# Fitting an antibody to a mixed hydrophobic and charged site on ArsR

This site on ArsR, a DNA-binding transcriptional repressor from Enterobacterales, posed a problem of mixed chemistry. Its helices placed hydrophobic side chains beside acidic and basic ones, while an adjoining loop exposed polar backbone groups. An antibody Fv had to cover the greasy surface without burying charges or hydrogen-bonding groups unpaired.

Target sequence: MNENEIFKALADPTRRAIFEKLAIGSMNASALREGMQISQSAMSQHLAVLRHAGLVCEERQGVSSITKSIPRVWR

Starting Fv: VH: EVQLVQSGAEVKKPGASVKVSCKASGFTFTSYFFHWVRQRPGQGLEWIGWINADDGRTMFDPKFQGKARITVDASISTAYLELSRLRSDDTAVYYCSRDTLDYWGQGTLVTVSS VL: AVVMTQTPLSLPVTLGQPASISCKSSQSLEKIYGLLLFNWFQQRPGQSPKRLIYLLSNRDSGVPDRFSGSGSGTDFTLKISRVEAEDLGVYYCWQGHDGIGTFGQGTKLEIK

Predicted starting complex, target first:
Amino acid sequence: MNENEIFKALADPTRRAIFEKLAIGSMNASALREGMQISQSAMSQHLAVLRHAGLVCEERQGVSSITKSIPRVWR
Amino acid sequence: EVQLVQSGAEVKKPGASVKVSCKASGFTFTSYFFHWVRQRPGQGLEWIGWINADDGRTMFDPKFQGKARITVDASISTAYLELSRLRSDDTAVYYCSRDTLDYWGQGTLVTVSS
Amino acid sequence: AVVMTQTPLSLPVTLGQPASISCKSSQSLEKIYGLLLFNWFQQRPGQSPKRLIYLLSNRDSGVPDRFSGSGSGTDFTLKISRVEAEDLGVYYCWQGHDGIGTFGQGTKLEIK
């Protein structure tokens, strides 16, 4: 992941809030939008930015953070 | 504005079940995760599990699997914790909270005694 | 499962002095540029817990700037730069990665 792209993606408070929620578990994009009280187009744009930065991915059950979807390799 | 209001204290005998409610207001109920947290007398906080209020999916600490059941009723913006086969060591205050534990209910004391 | 170990369990303080509470995880927690699902909570006697710090280092609204959170890997710290009487109570760390939340045992901040 590109450090500069990650920083830019999370400079926005709304995108930070989206990432924080998705770190709990996956969520339907429509449910995310309603909770944030933003338009569908605004949510789609936020998710696209997060996706390009490698912070979220789309699943059949909605959207999930990468920290949930990618195993971490430690001892 | 954001509020989580829990049902009142319960006194139960060993072997019984209890169902605690957590009524949410001030936000879109189905857009949130809801957590249940236990605090036994004089002890720390213990996370029980969460529910995604949109689709009903749950996750539990393994020690509560089969003991705890978490459900929602979106028509009345309410989350529930059900505990079965109660024992005296289930005596505790039970809290609900949302998402990353940013808002908390007032807690519900469940007392299990003969 | 991730085990969170807090030290000390009891922290006697003199008002006006700094305090530091440590939390150590049993596994390295992934850090993405200070974005870790890692929170600090304060619980005053007879009250519900209150979130102080979210995403490792972000203070909640209304939390004084004398509170700061930091850490990486397995080692995490809550600092209070100058302890006030209203800060007394029990402090908990919490992590929520991989869908399962875990609290530390708590640290009781009390008058020396």

All structures and outcomes described here came from computation, and none was measured in an experiment. HC and LC mark the binder's heavy and light chains, each numbered sequentially rather than by an antibody scheme. Every mutant was compared with the baseline, the best design up to that point.

In the starting model, HC F33, HC W50 and LC L37 gathered around target I24. HC D99 formed a salt bridge with target K21, and LC R51 formed one with target E20. HC N52 and HC R57 hydrogen-bonded to the target loop at S26, while LC Y33 and LC L35 lay against the helices.

## 1. LC E30D and LC Y54F

The swaps LC E30D and LC Y54F left the prediction about level, and the baseline stood. In CDR-L1, the shorter acid gave up a salt bridge to target R72 and only grazed target S69. Framework residue LC F54 still rested on target E20 without its hydroxyl, while LC L35 lost its contact with target F19. Neither the bridge nor the hydroxyl appeared essential.

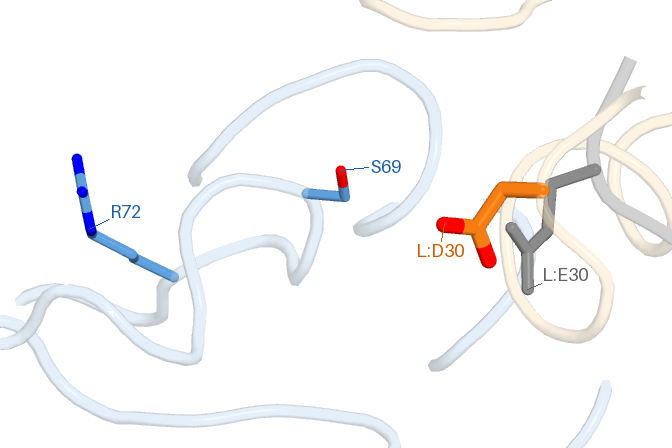
LC E30D is shown with target S69 and R72, with the old side chain gray, the new one orange and target residues blue. Here and below, any dashes link polar atoms that lie close in one sampled model; the text follows the consensus of the predictions, so the two can differ.

## 2. LC S28R and LC L37M

The mutant carrying LC S28R and LC L37M came out behind in the prediction and was dropped. LC S28 had only brushed target W74, whereas LC L37 had sat against target A23 and I24. Flexible methionine may have fitted that patch less well than branched leucine, but no reliable pose emerged, and either swap could have been responsible.

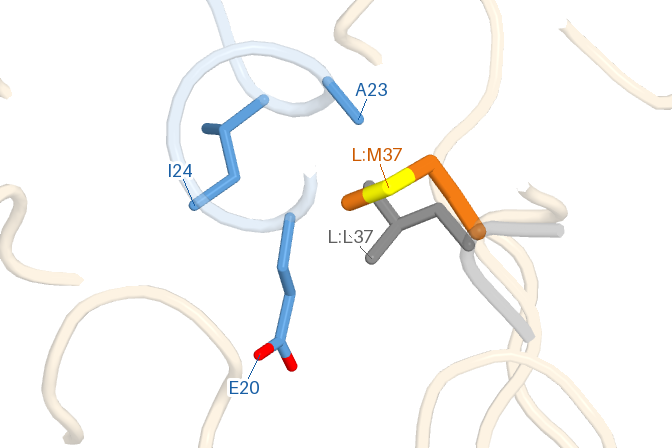
LC L37M is overlaid on the earlier pose, beside target E20, A23 and I24.

## 3. HC D54Y

HC D54Y was predicted to strengthen binding and entered the baseline. The aspartate in CDR-H2 had touched target A31, and tyrosine kept that contact while extending to target N28. Its broad ring probably covered this junction of loop and helix better than a small acid, which is costly to strip of water.

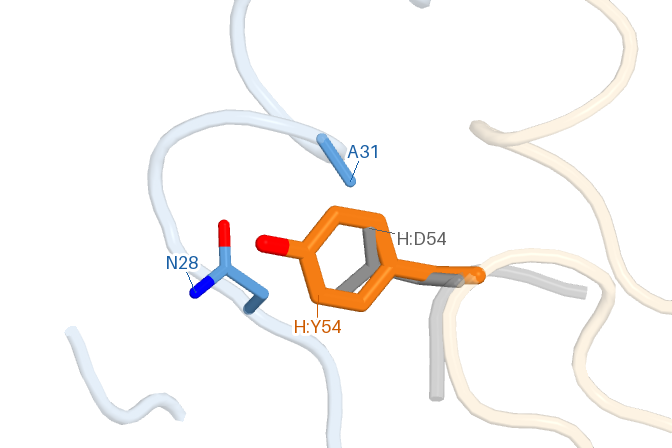
HC D54Y appears with target N28 and A31.

## 4. HC D55I

With HC D55I, the modelled interface deteriorated, so the aspartate stayed. It had only skimmed target W74, and isoleucine found no steady partner. HC Y32 gained a hydrogen bond to the backbone of target G35, but HC R57 lost its bond to the backbone of target S26, and LC L35 left target F19. The aspartate may have mattered indirectly, by supporting the shape of CDR-H2.

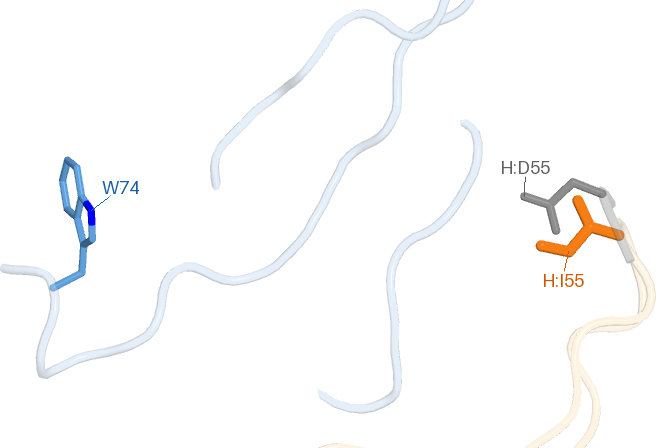
HC D55I appears with target W74.

## 5. HC D55L

The predicted effect of HC D55L was negative, and it was discarded. Leucine merely grazed target S26. Although LC I32 and LC Y33 gained contacts with target I6 and F7, respectively, HC R57 and LC L35 suffered the same losses as with isoleucine. Both results suggested that this loop position suited a small polar residue better than an aliphatic one.

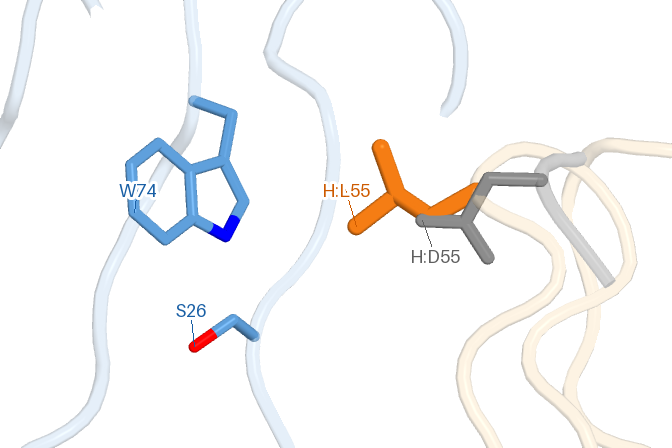
HC D55L is drawn with target S26 and W74.

## 6. LC L37G and LC L55Y

Combining LC L37G with LC L55Y made the modelled interaction much weaker, and neither was kept. Glycine removed the side chain that had covered target A23 and I24, while tyrosine added bulk in CDR-L2, where leucine had met target E20. Lost packing, a looser loop and crowding were all plausible causes, but the mutant could not be placed reliably enough to distinguish them.

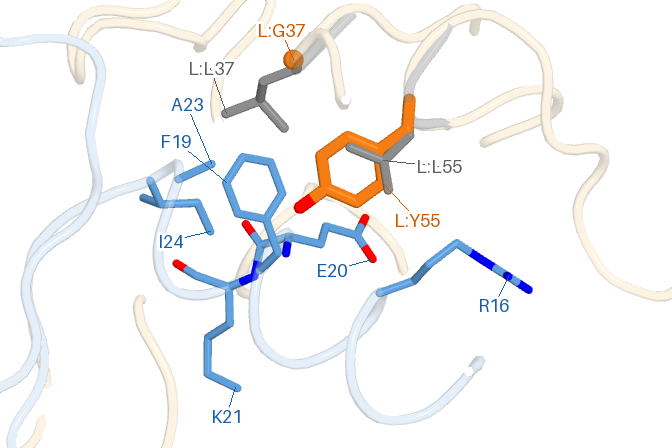
LC L55Y and LC L37G are overlaid on the earlier pose, with target R16, F19, E20, K21, A23 and I24.

## 7. LC E30T and LC G99R

Together, LC E30T and LC G99R came out ahead in the prediction, and both were carried forward. LC E30 had by then been hydrogen-bonding to target S69, whereas threonine made no lasting contact. In CDR-L3, glycine had just reached target I24, and arginine extended that light touch to target G25, S26 and K68. Wider coverage of the loop may have helped, though such faint contacts explained little.

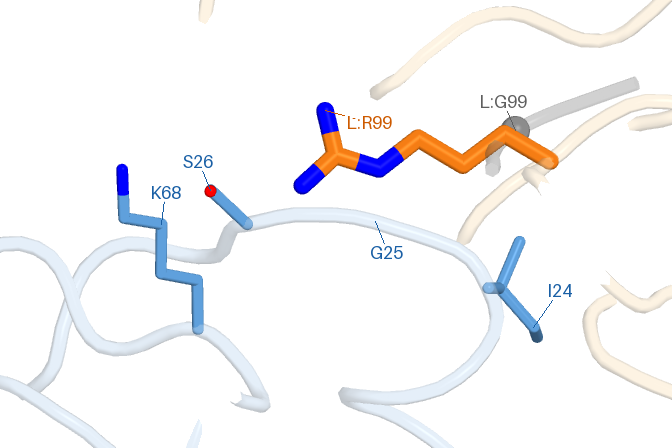
LC G99R is shown with target I24, G25, S26 and K68.

## 8. HC T30S and LC L37V

HC T30S with LC L37V was predicted to weaken binding, leaving the baseline unchanged. Either residue at HC 30 only brushed target A31. Valine at LC 37, however, lost leucine's packing against target I24 and scarcely reached target A23. Its shorter reach was the likelier cause, although the swap was not tested alone.

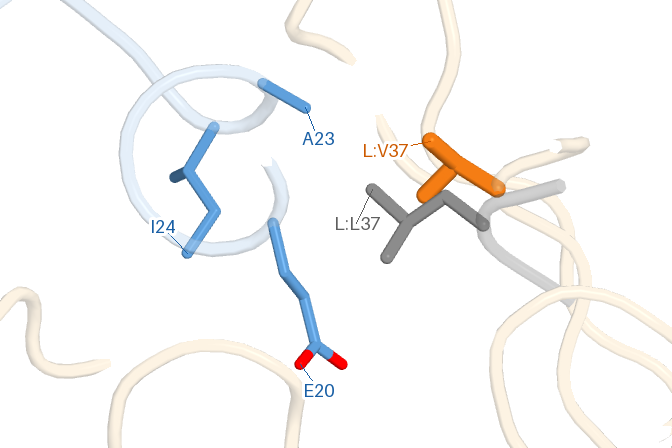
LC L37V is drawn with target E20, A23 and I24.

## 9. LC H97Q

LC H97Q made no appreciable difference to the prediction and was not adopted. Neither histidine nor glutamine at this CDR-L3 position engaged the target steadily, which probably explained why one polar residue could stand in for the other.

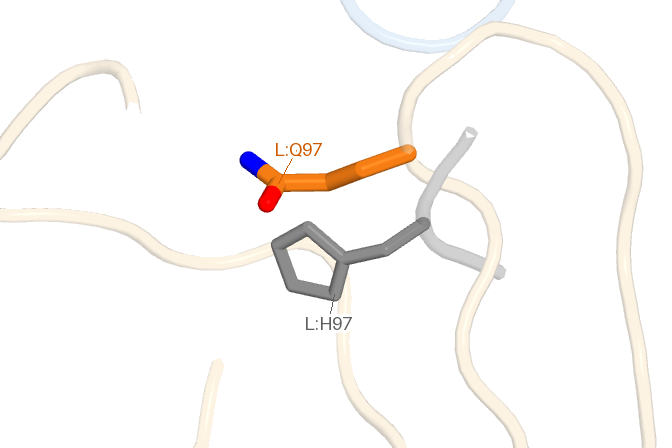
LC H97Q is shown with no target residue near enough to draw.

## 10. LC N58I

After LC N58I, the modelled interaction was about as strong as before, and the baseline remained. The CDR-L2 asparagine had no stable target contact, and isoleucine only skimmed target R16. LC Y33 picked up packing against target F7, without evident benefit.

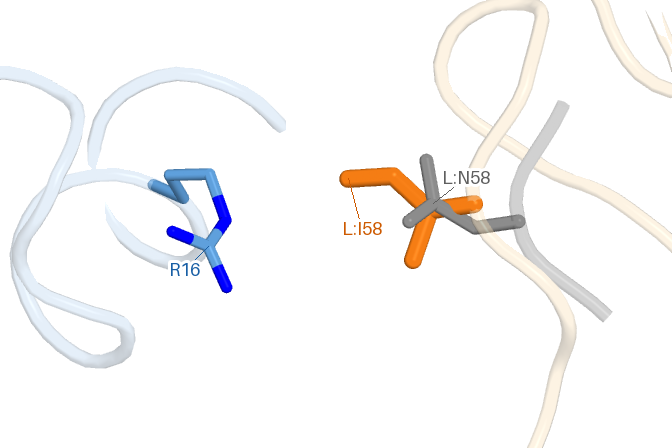
LC N58I appears with target R16.

## 11. HC T28K and HC D99P

The pair HC T28K and HC D99P fell far behind in the prediction and was rejected. HC T28 had scarcely touched target E34, but HC D99 in CDR-H3 had paired with target K21 and packed against both it and target I24. Proline removed that charge and would also have constrained the backbone. This made it the stronger suspect, though there was neither a dependable pose nor a single-swap mutant to confirm it.

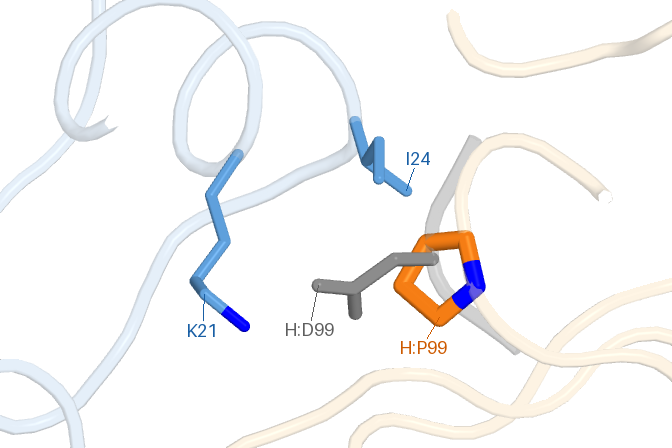
HC D99P is overlaid on the earlier pose, beside target K21 and I24.

## 12. HC F33Y and LC Y33H

The swaps HC F33Y and LC Y33H had a negative predicted effect and were set aside. HC F33 had lain against target K21, I24, G25 and M27. Tyrosine added a hydrogen bond to the backbone of target S26 but lost K21 and M27. At LC 33, histidine touched target E3, where tyrosine had covered target I6, R72 and W74.

The pose also shifted. LC K31 met target S69, but HC N52 lost its bond to the target S26 backbone and HC D99 its packing against target K21. The new contacts apparently did not repay the disturbance, for which either swap could have been to blame.

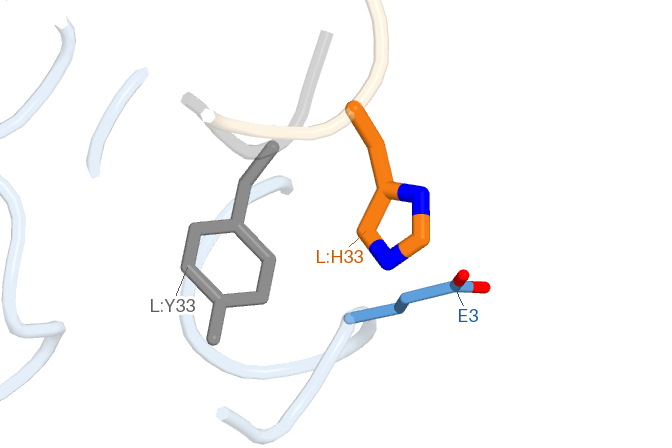
LC Y33H is shown with target E3, with the old binder laid onto the new pose.

## 13. HC S31G and LC H97Q

HC S31G with LC H97Q came out roughly even in the prediction and was not retained. Glycine kept the backbone hydrogen bond to target K21 but lost serine's bonds to the backbone of target A31 and G35. Its CDR-H1 neighbours may have compensated, since HC Y32 now bonded to and packed against target G35, and HC T28 settled against target E34. LC Q97 again made no steady contact.

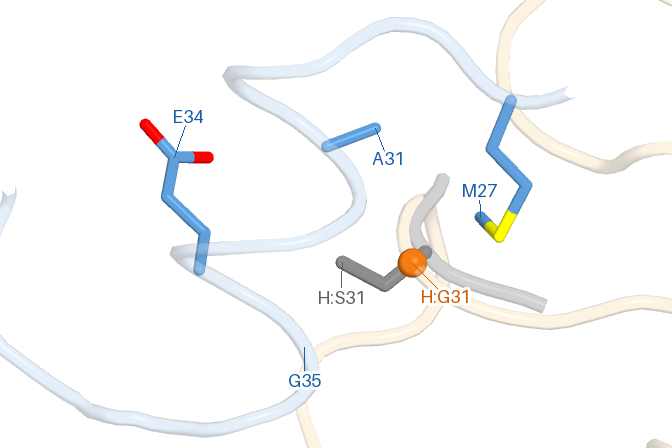
HC S31G is drawn with target M27, A31, E34 and G35.

## 14. LC L55R

With LC L55R, the modelled interface improved, and this mutant became the baseline. Leucine had simply rested against target E20. Arginine preserved that packing and added a salt bridge, a better chemical match that probably outweighed its closeness to the like charge of target R16.

The surroundings adjusted as well. Target E20 lost its bridge to LC R51 and its hydrogen bond to HC T100, which also slipped off target I24. Meanwhile, HC W50 reached target G25, and HC R57 engaged target Q61.

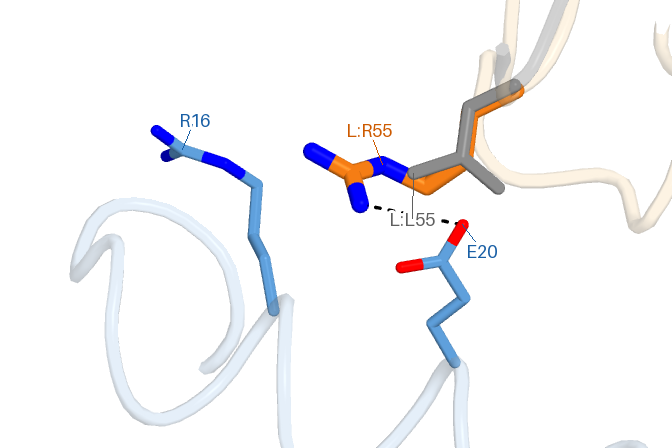
LC L55R appears with target R16 and E20.

## 15. LC T30E

The reversion LC T30E had a neutral predicted effect, so threonine stayed. Neither residue held a target contact, although HC T100 regained its packing against target I24. This indifference hinted that the gain in mutant 7 had come mainly from LC G99R, though the baseline had changed since then.

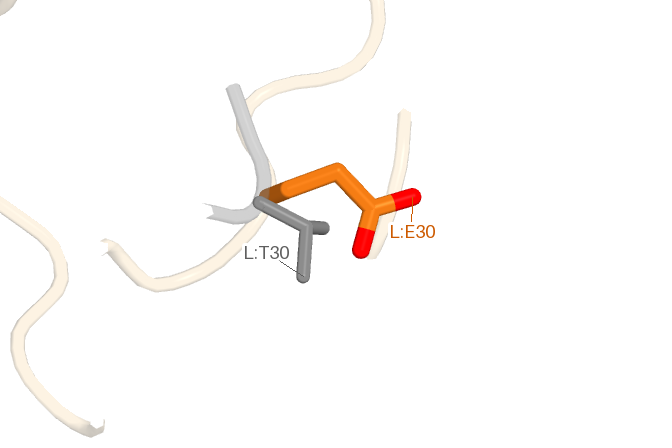
LC T30E is shown with no target residue within drawing range.

## 16. HC Y32Q

HC Y32Q weakened the modelled interaction and was dropped. Tyrosine had lightly touched target K21, M27 and G35, while glutamine brushed only K21. LC I32 gained contact with target L10, but HC S31 lost its bonds to the backbone of target A31 and G35, and HC D99 came off target I24. Since mutant 13 had tolerated losing those serine bonds, the ring probably had a broader role in bracing its neighbours.

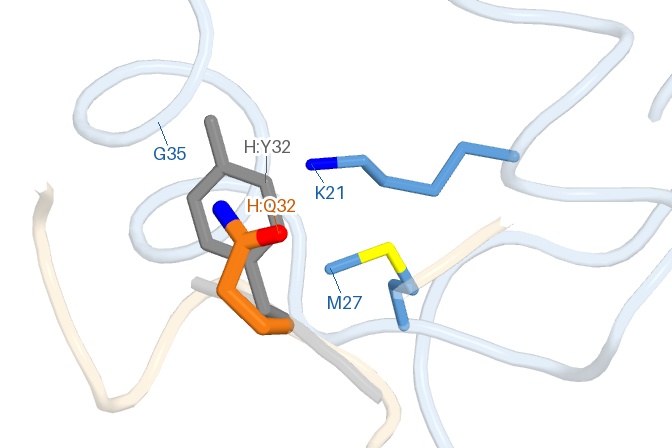
HC Y32Q is drawn with target K21, M27 and G35.

## 17. LC K31D and LC R99N

LC K31D with LC R99N was predicted to strengthen binding, and both swaps were kept. LC K31 had grazed target T67, and aspartate made no steady contact. At LC 99, arginine's packing against target G25 gave way to a hydrogen bond between the backbones of asparagine and target I24, so the smaller residue may have acted by letting CDR-L3 settle differently.

Elsewhere, HC N52 gained packing against target M27 and a hydrogen bond to target N28, and HC Y54 reached target S30. HC R57 released target Q61, and LC R55 no longer lay close to target R16. Neither swap could be credited alone.

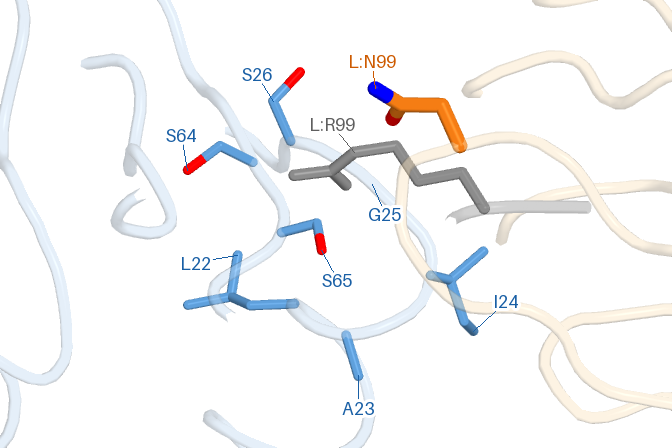
LC R99N is shown with target L22 through S26, S64 and S65.

## The resulting design

Mutant 17 was the best overall and came out far ahead of the starting Fv in the prediction, with a confidently modelled interface. Relative to the start, it carried HC D54Y, LC E30T, LC K31D, LC L55R and LC G99N.

Final Fv: VH: EVQLVQSGAEVKKPGASVKVSCKASGFTFTSYFFHWVRQRPGQGLEWIGWINAYDGRTMFDPKFQGKARITVDASISTAYLELSRLRSDDTAVYYCSRDTLDYWGQGTLVTVSS VL: AVVMTQTPLSLPVTLGQPASISCKSSQSLTDIYGLLLFNWFQQRPGQSPKRLIYRLSNRDSGVPDRFSGSGSGTDFTLKISRVEAEDLGVYYCWQGHDNIGTFGQGTKLEIK

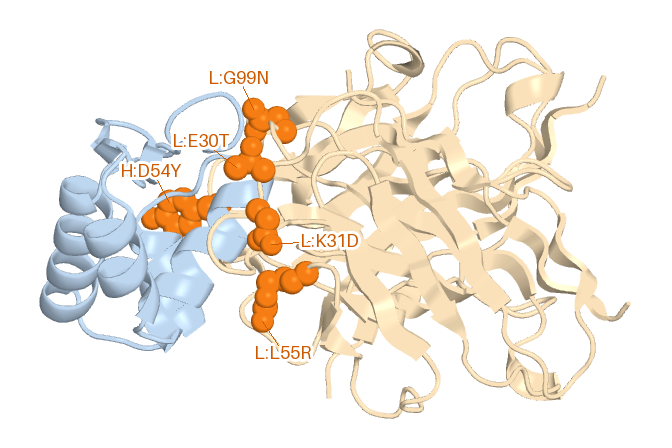
The whole final complex is shown with the target pale blue, the binder pale orange and side chains that differ from the start as orange spheres.

## What this target wanted from a binder

The predictions favored hydrophobic cover around target I24, supplied by aromatic rings at HC 33 and HC 50 and by leucine at LC 37. Beside it, they favored complementary charges, with aspartate at HC 99 facing target K21 and arginine at LC 55 facing target E20. LC I32, LC Y33 and LC L35 extended the cover over target I6, F7, L10 and F19.

Along the target's loop, the models preferred tyrosine at HC 54 among polar neighbours, with HC N52, HC D55 and HC R57 hydrogen-bonding to target S26 or N28. They also favored keeping tyrosine at HC 32 and combining asparagine at LC 99 with aspartate at LC 31.

The predictions argued against aliphatic residues at HC 55 and glutamine at HC 32, even though both positions barely met the target when tested. With less certainty, because the swaps came in pairs, they also argued against replacing LC L37, putting proline at HC 99, or changing the rings at HC 33 and LC 33 together.